# Tuning a nanobody against a Chloroflexota FCP1 homology domain

The target was an FCP1 homology domain-containing protein from Chloroflexota, possibly just one domain of it: MTTVKKARKYKPLLSLDFDGVLHWYRNGWKGARYIDDEPVPGAVEFVREASQYFRIVVYSSRSSQPGGIEAMQAWMEKYGFPEVKFANDKPKAFLTIDDRAIQFNGTWFDPQELLKFKPWNKPADEED

The starting binder was a 112-residue nanobody: EVQLVESGGGLVQAGGSLRLSCVASGITIGDNTLAWYRQPPGNERDWVATITKKRLYYADSVKGRFTVSRDNAKNTLYLQMNSLEPEDTATYYCWDSDNTIWGQGTLVTVSS

This is the structural model for those sequences.
């Protein structure tokens, strides 16, 4: 008699940054409650598809600031994102997507080379 | 089999009004999150308005002039466009977020 594995799907947690990942963020920082750009192309579709495989959490510097989560929730709703959770603290995620991060591979970097880092959505003419 | 079909586009003088319709078939729009987008000639598709189960959202450029609504009995999403400006000239698309499906578009041309 073969044992049929239960259909309960334990989904790992995927942590998504907001600015520079879901939110295109071409207009710079204007406070945690002010979100004035559109989604990165494909973001809505990605989150909807990824929700089939992961539990989705958004973790952003906006999350710990007054009104930040509420602003992100409203912004995501108006652009048609599926409902997601928000984290105030760094989640215990299986994987993180963040535009200002490096996957560590066990070898340290030259710190001076790290100063040259530019996220994908901010050409050289944009300040930090 | 599932489709969204826009209609009601056309030529209108500045200051005029149009009502766009988006009729769904193969699905029931119900409480789905639905939106209108527009693509001006030679430009990217821009968000216009969203209707959810509980809320309405509008782009700043259309607030006070456009109204999004739905009629579930007719399985139809509407966009009432008043005080039209030449900058509103675009192909207008409806979108169902829950089913990730676009309509084919209806052209609106606003002449000065």
């Amino acid at each position: 008699m073969t044992t049929v594995k239960k259909a309960r799907k334990y989904k790992p947690l995927l942590s998504l940054d907001f600015d520079g990942v879901l939110h295109w963020y071409r207009n710079g920082w204007k406070g945690a409650r002010y979100i004035d750009d559109e989604p990165v192309p494909g973001a809505v579709e990605f989150v909807r598809e990824a929700s089939q495989y992961f539990r989705i959490v958004v973790y952003s510097s906006r999350s710990s600031q007054p009104g930040g989560i509420e602003a992100m929730q409203a912004w995501m709703e108006k652009y048609g994102f599926p409902e997601v959770k928000f984290a105030n603290d760094k989640p215990k995620a299986f994987l993180t997507i963040d535009d200002r991060a490096i996957q560590f591979n066990g070898t340290w970097f030259d710190p001076q080379e790290l100063l040259k880092f530019k996220p994908w959505n901010k050409p050289a003419d944009e300040e930090d | 089999e599932v489709q969204l079909v826009e209609s009601g586009g056309g030529l209108v003088q500045a200051g005029g009004s149009l009502r766009l319709s988006c009729v769904a078939s193969g699905i029931t729009i119900g409480d789905n999150t639905l939106a209108w987008y527009r693509q001006p000639p030679g430009n990217e598709r821009d968000w216009v308005a969203t209707i959810t189960k509980k809320r309405l959202y509008y782009a700043d450029s259309v607030k006070g002039r456009f109204t999004v609504s739905r009629d579930n009995a007719k399985n139809t999403l509407y966009l009432q466009m008043n005080s039209l400006e030449p900058e509103d000239t675009a192909t207008y698309y409806c979108w169902d977020s829950d089913n990730t499906i676009w309509g084919q578009g209806t052209l609106v041309t606003v002449s000065s």

Residues are numbered sequentially along each chain, not by an antibody scheme. Every structure and binding outcome here was computed, not measured.

The site included the target's helical residues V44, E45, R48, E77, K78 and Y79, and its loop residue G80. The binder's CDR2 lay against target E77 and K78, its framework residue W47 against K78 and Y79, and its CDR3 against V44, R48 and G80. Each round altered the parent, meaning the best design so far.

## Round 1: Y57E

Binder Y57, in CDR2, hydrogen-bonded to target E77 and packed against E77 and K78. The Y57E substitution was predicted to compromise affinity severely. No reliable pose emerged, plausibly because glutamate removed the ring and put a negative charge beside target E77.

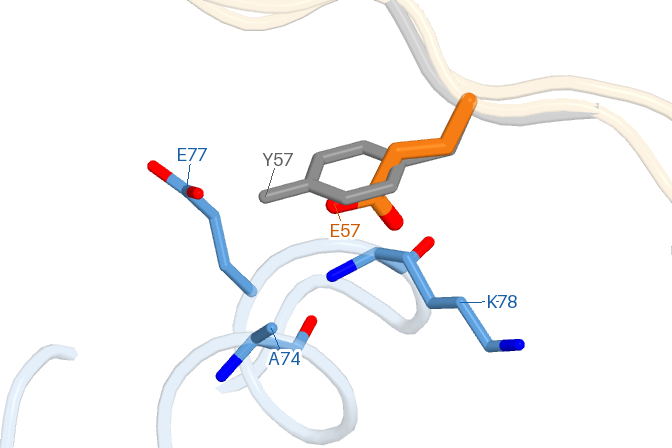
Y57E overlaid on the parent's pose, with the old side chain gray, the new one orange, and target A74, E77 and K78 blue. Each close-up shows one of several predicted models, with close polar atoms joined by dashes; the text counts only contacts that most of the models share.

## Round 2: N32D

Binder N32, in CDR1, had no consistent contact with the target. N32D likely made a far looser binder than the parent. The complex could not be modelled with confidence, a result the contacts did not explain.

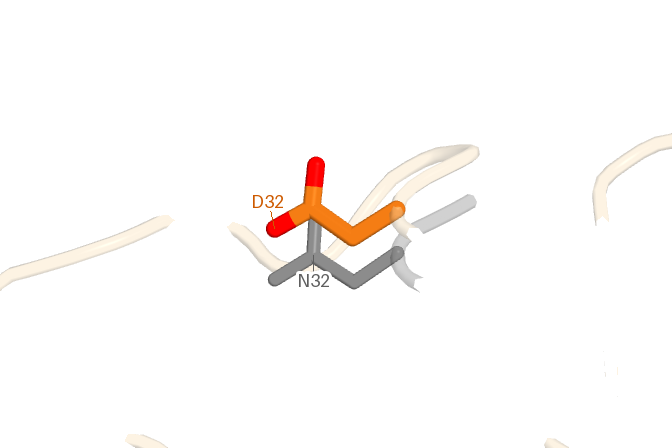
N32D, with no target residue close enough to draw.

## Round 3: T50W and R55H

In CDR2, binder T50 packed against target K78 and hydrogen-bonded to its backbone, while binder R55 grazed target E77. There was reason to expect much weaker binding with T50W and R55H. The pose became uncertain. Tryptophan may have been too bulky, but the two effects could not be separated.

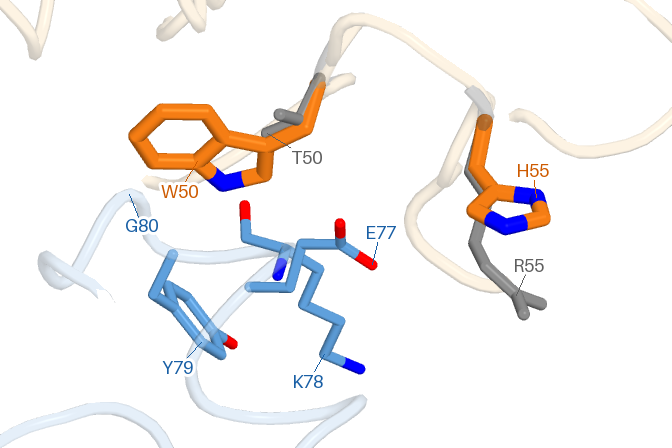
T50W and R55H overlaid on the parent's pose, near target E77, K78, Y79 and G80.

## Round 4: Y57Q and W95R

Binder Y57 rested on target E77 and K78, and binder W95, in CDR3, on target V44 and G80. Together, Y57Q and W95R sharply reduced predicted affinity, leaving no dependable pose. Two aromatic packing surfaces had given way to flexible polar side chains, and either loss could have been responsible.

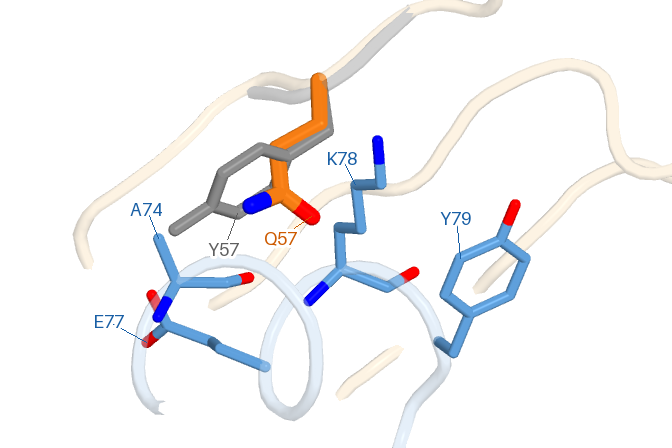
Y57Q overlaid on the parent's pose, near target A74, E77, K78 and Y79.

## Round 5: T52S and S97L

Binder T52, in CDR2, packed against target E77. Binder S97, in CDR3, hydrogen-bonded to target R48 and the G80 backbone. T52S with S97L likely loosened binding greatly, and the binder could not be placed confidently. Leucine lacks serine's hydroxyl and needs more room, though losing the methyl at position 52 may also have mattered.

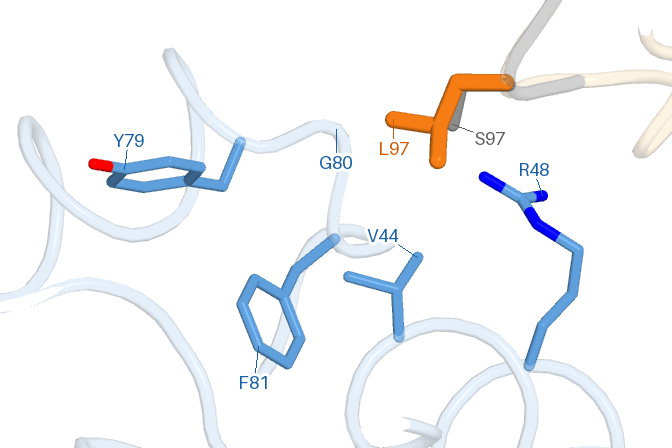
S97L overlaid on the parent's pose, near target V44, R48, Y79, G80 and F81.

## Round 6: Y57S

Y57S kept a hydroxyl where the binder's tyrosine had hydrogen-bonded to target E77 and packed against E77 and K78. Binding was expected to be much weaker, with no trustworthy pose. Serine was probably too short to replace either the bond or the packing.

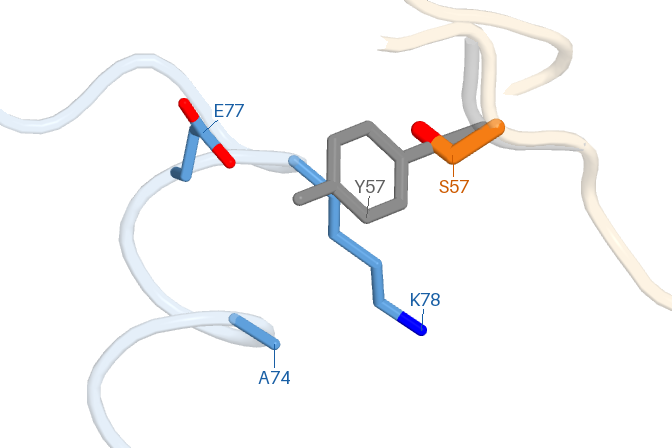
Y57S overlaid on the parent's pose, near target A74, E77 and K78.

## Round 7: S97E

Binder S97 sat against target G80, bonding to its backbone and to R48. S97E was predicted to compromise affinity heavily, and no clear pose remained. Glutamate might in principle pair with target R48, but this spot probably had little room for a longer side chain.

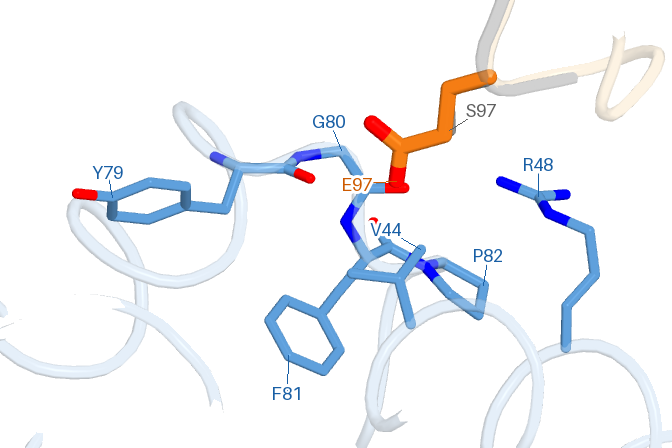
S97E overlaid on the parent's pose, near target V44, R48 and Y79 through P82.

## Round 8: Y57F

Y57F removed the hydroxyl from the binder ring that hydrogen-bonded to target E77 and lay against E77 and K78. It likely made a tighter binder, and it became the parent.

F57 packed against target A74, E77 and K78. Meanwhile, binder T52 gained a hydrogen bond to E77, and binder R55 packed against that same glutamate. The ring thus seemed to be the valuable part of tyrosine. Although glutamate and lysine have charged tips, their hydrocarbon stems offer a ring useful surface.

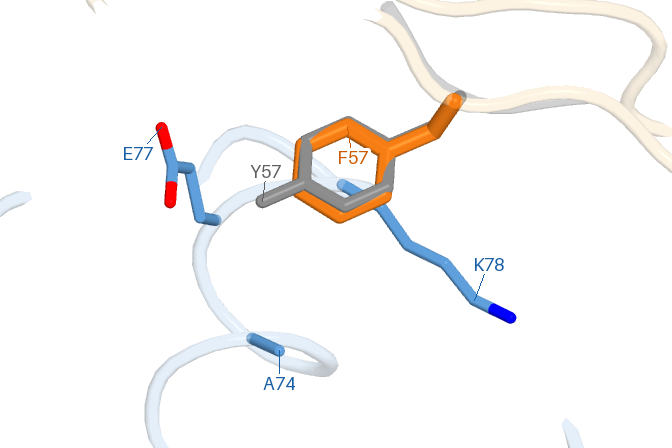
Y57F beside target A74, E77 and K78.

## Round 9: T50A and D98L

Binder T50 hydrogen-bonded to the backbone of target K78, while binder D98, in CDR3, only brushed target R48. There was reason to expect far weaker binding from T50A with D98L. No convincing pose was found. Alanine cannot make threonine's side-chain hydrogen bond, but D98L could have shared the blame.

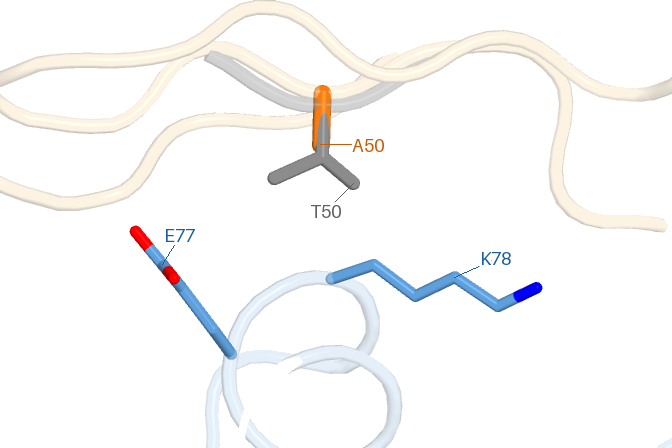
T50A overlaid on the parent's pose, near target E77 and K78.

## Round 10: T100E

Binder T100, in CDR3, lightly touched target E45 and R48. T100E cut predicted affinity sharply and left the pose unresolved. Repulsion from target E45 may have outweighed any attraction to R48.

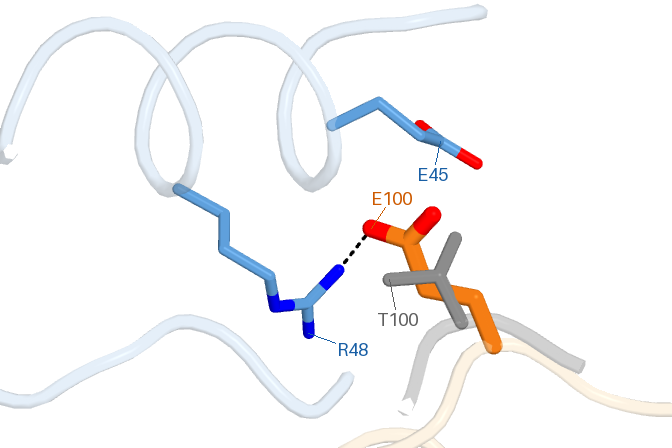
T100E beside target E45 and R48.

## Round 11: W95V

Binder W95 packed against target V44 and G80. W95V likely made a much looser binder, which could not be positioned reliably. Valine is hydrophobic too, but it probably could not span the space that tryptophan filled.

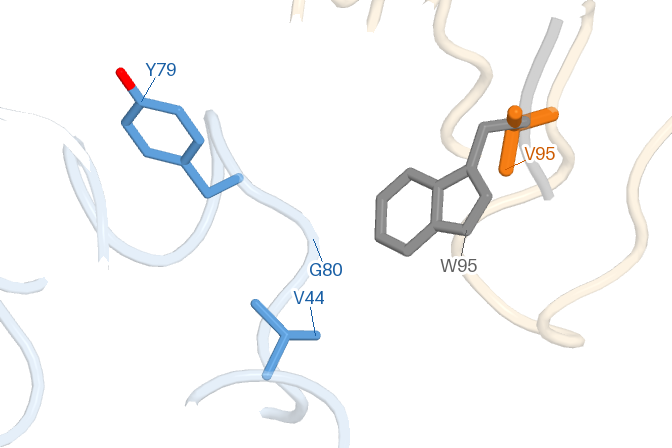
W95V beside target V44, Y79 and G80.

## Round 12: T52M

Binder T52 now both packed against target E77 and hydrogen-bonded to it. T52M was expected to weaken binding greatly, and it gave no credible pose. Methionine lacks the hydroxyl for that bond, and its length may have caused crowding.

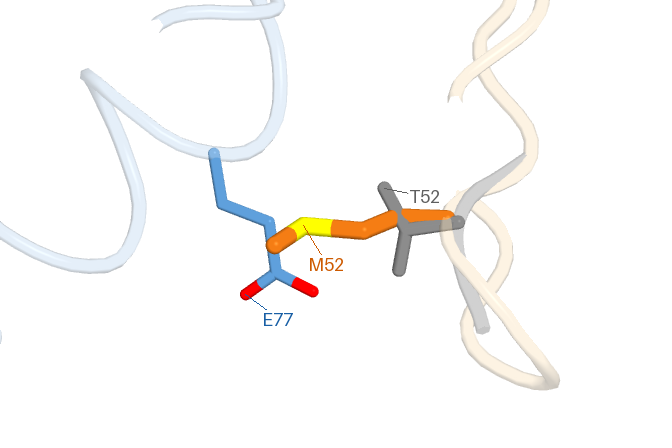
T52M overlaid on the parent's pose, near target E77.

## Round 13: F57M

Binder F57 covered target A74, E77 and K78. F57M was predicted to compromise affinity badly, again without a settled pose. Hydrophobicity alone seemed insufficient here, since only the flat, rigid aromatics had supported the modelled complex.

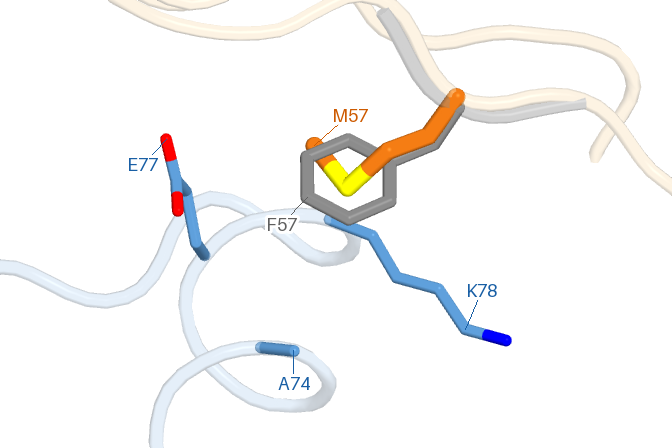
F57M overlaid on the parent's pose, near target A74, E77 and K78.

## Round 14: W95Y and D98W

Binder W95 lay against target V44 and G80, and binder D98 skimmed target R48. W95Y with D98W likely made a looser binder, though the drop was smaller than in earlier losses.

Y95 held no consistent contact, and W98 only grazed target R48 and G80. Binder S97 traded hydrogen bonds to target R48 and the G80 backbone for one to the Y79 backbone. Binder W47 lost target Y79, while binder T33 reached G80. The smaller ring at 95 may have let the interface shift, but W98 could also have done so.

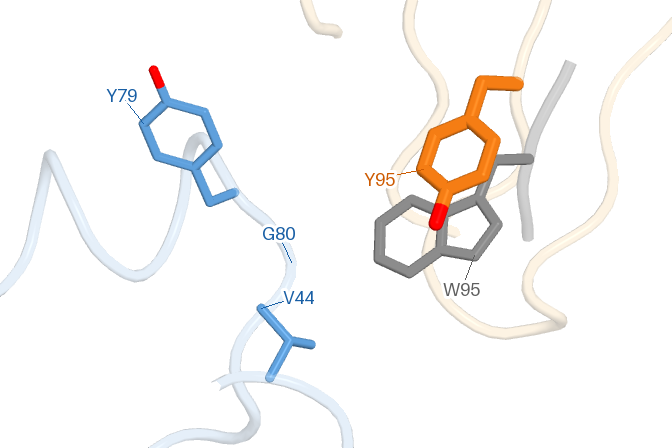
W95Y beside target V44, Y79 and G80.

## Round 15: T100I

Binder T100 made only glancing contact with target E45 and R48. There was reason to expect stronger binding with T100I, which was carried forward.

I100 packed against both residues, although binder S97 lost one hydrogen bond to target R48. An uncharged, larger side chain may have suited their stems in this parent, without the repulsion that glutamate risked.

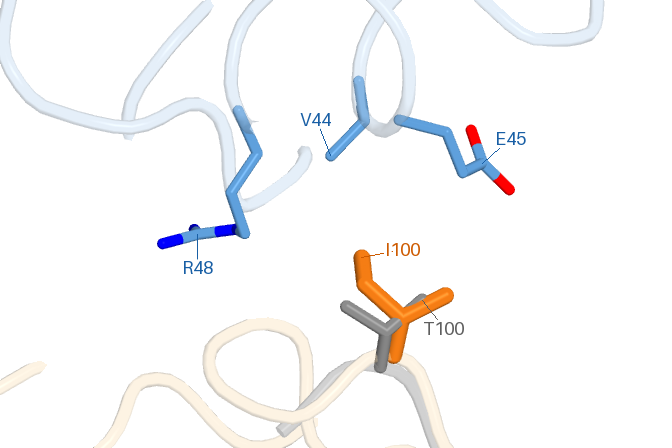
T100I beside target V44, E45 and R48.

## Round 16: S97K

Binder S97 still hydrogen-bonded to the target G80 backbone and, through its own backbone, to target R48. S97K greatly lowered predicted affinity and yielded no firm pose. Lysine may have been repelled by R48, but glutamate had also failed, so size or the missing hydroxyl was the simpler explanation.

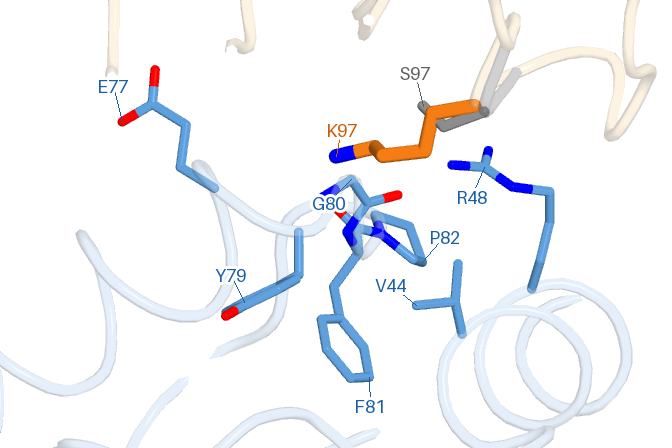
S97K overlaid on the parent's pose, near target V44, R48, E77 and Y79 through P82.

## Round 17: A35L and D98T

Binder A35, in CDR1, had no lasting target contact, and binder D98 just reached target R48. A35L with D98T likely made a tighter binder, and both entered the parent.

L35 packed against target Y79, T98 remained marginal beside R48, and binder F57 lost contact with target A74. Leucine plausibly filled a gap next to the tyrosine ring, but neither substitution was tested alone, so the credit could not be assigned.

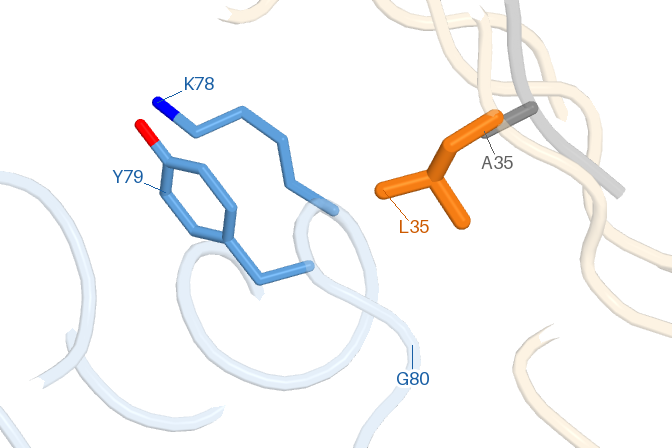
A35L beside target K78, Y79 and G80.

## Round 18: L35I and I100L

Binder L35 packed against target Y79, and binder I100 against target E45 and R48. Binding was expected to be neither stronger nor weaker with L35I and I100L, so the parent stayed. Both new residues kept those contacts, suggesting that exact branching mattered little.

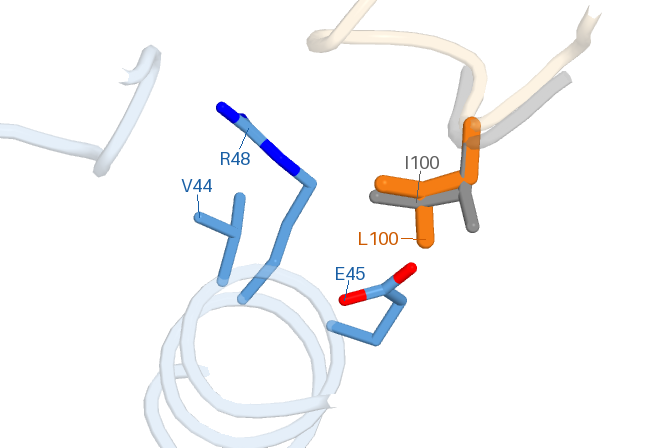
I100L beside target V44, E45 and R48.

## Round 19: I100T

I100T restored the starting residue where the binder's isoleucine lay against target E45 and R48. It was predicted to spare affinity, and the parent was retained. T100 packed against E45 alone. Isoleucine's earlier advantage apparently depended on context, perhaps fading once A35L and D98T were present.

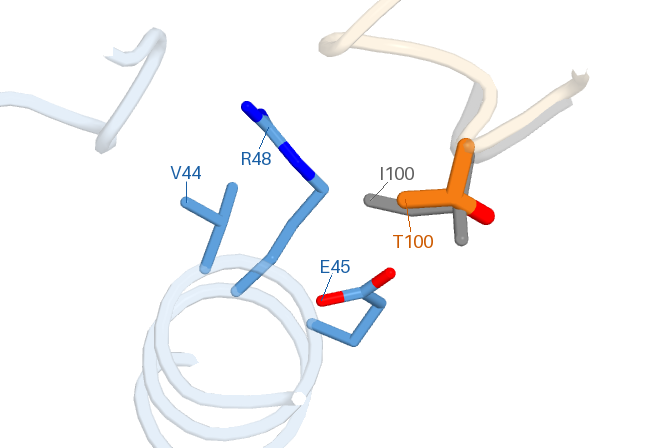
I100T beside target V44, E45 and R48.

## The resulting design

The best design came from round 17 and carried A35L, Y57F, D98T and T100I: EVQLVESGGGLVQAGGSLRLSCVASGITIGDNTLLWYRQPPGNERDWVATITKKRLFYADSVKGRFTVSRDNAKNTLYLQMNSLEPEDTATYYCWDSTNIIWGQGTLVTVSS

It was predicted to bind far better than the starting nanobody, with a confidently modelled interface. That interface included contact between binder T33 and target G80, and a salt bridge between binder R55 and target E77. The binder's framework residue E44 formed another with target R26, despite lying near the like-charged target E38.

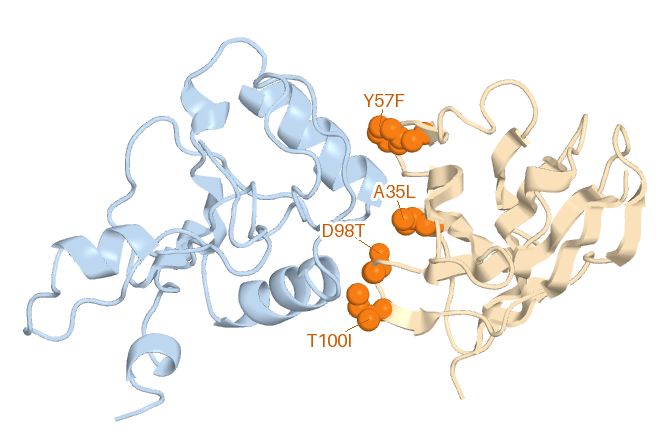
The final complex, with the target pale blue, the binder pale orange, and side chains that differ from the start as orange spheres.

## What this target wants from a binder

The predictions favored broad hydrophobic side chains combined with small hydrogen-bonding ones. Binder position 57 wanted an aromatic ring against target E77 and K78, preferably phenylalanine. Position 95 did best with tryptophan against target V44. Leucine or isoleucine at 35 joined binder W47 against target Y79, although the gain with leucine was seen only alongside D98T.

The models also favored keeping binder S97 against target G80 and R48, T52 at target E77, and T50 at the target K78 backbone, though T50 was changed only in pairs. Position 100 accepted isoleucine, leucine or threonine beside target E45.

The predictions argued against non-aromatic residues at 57, smaller ones at 95, longer ones at 52 or 97, and acidic ones at 32 or 100. Although the site was rich in charges, no variant that introduced a charged side chain improved predicted binding.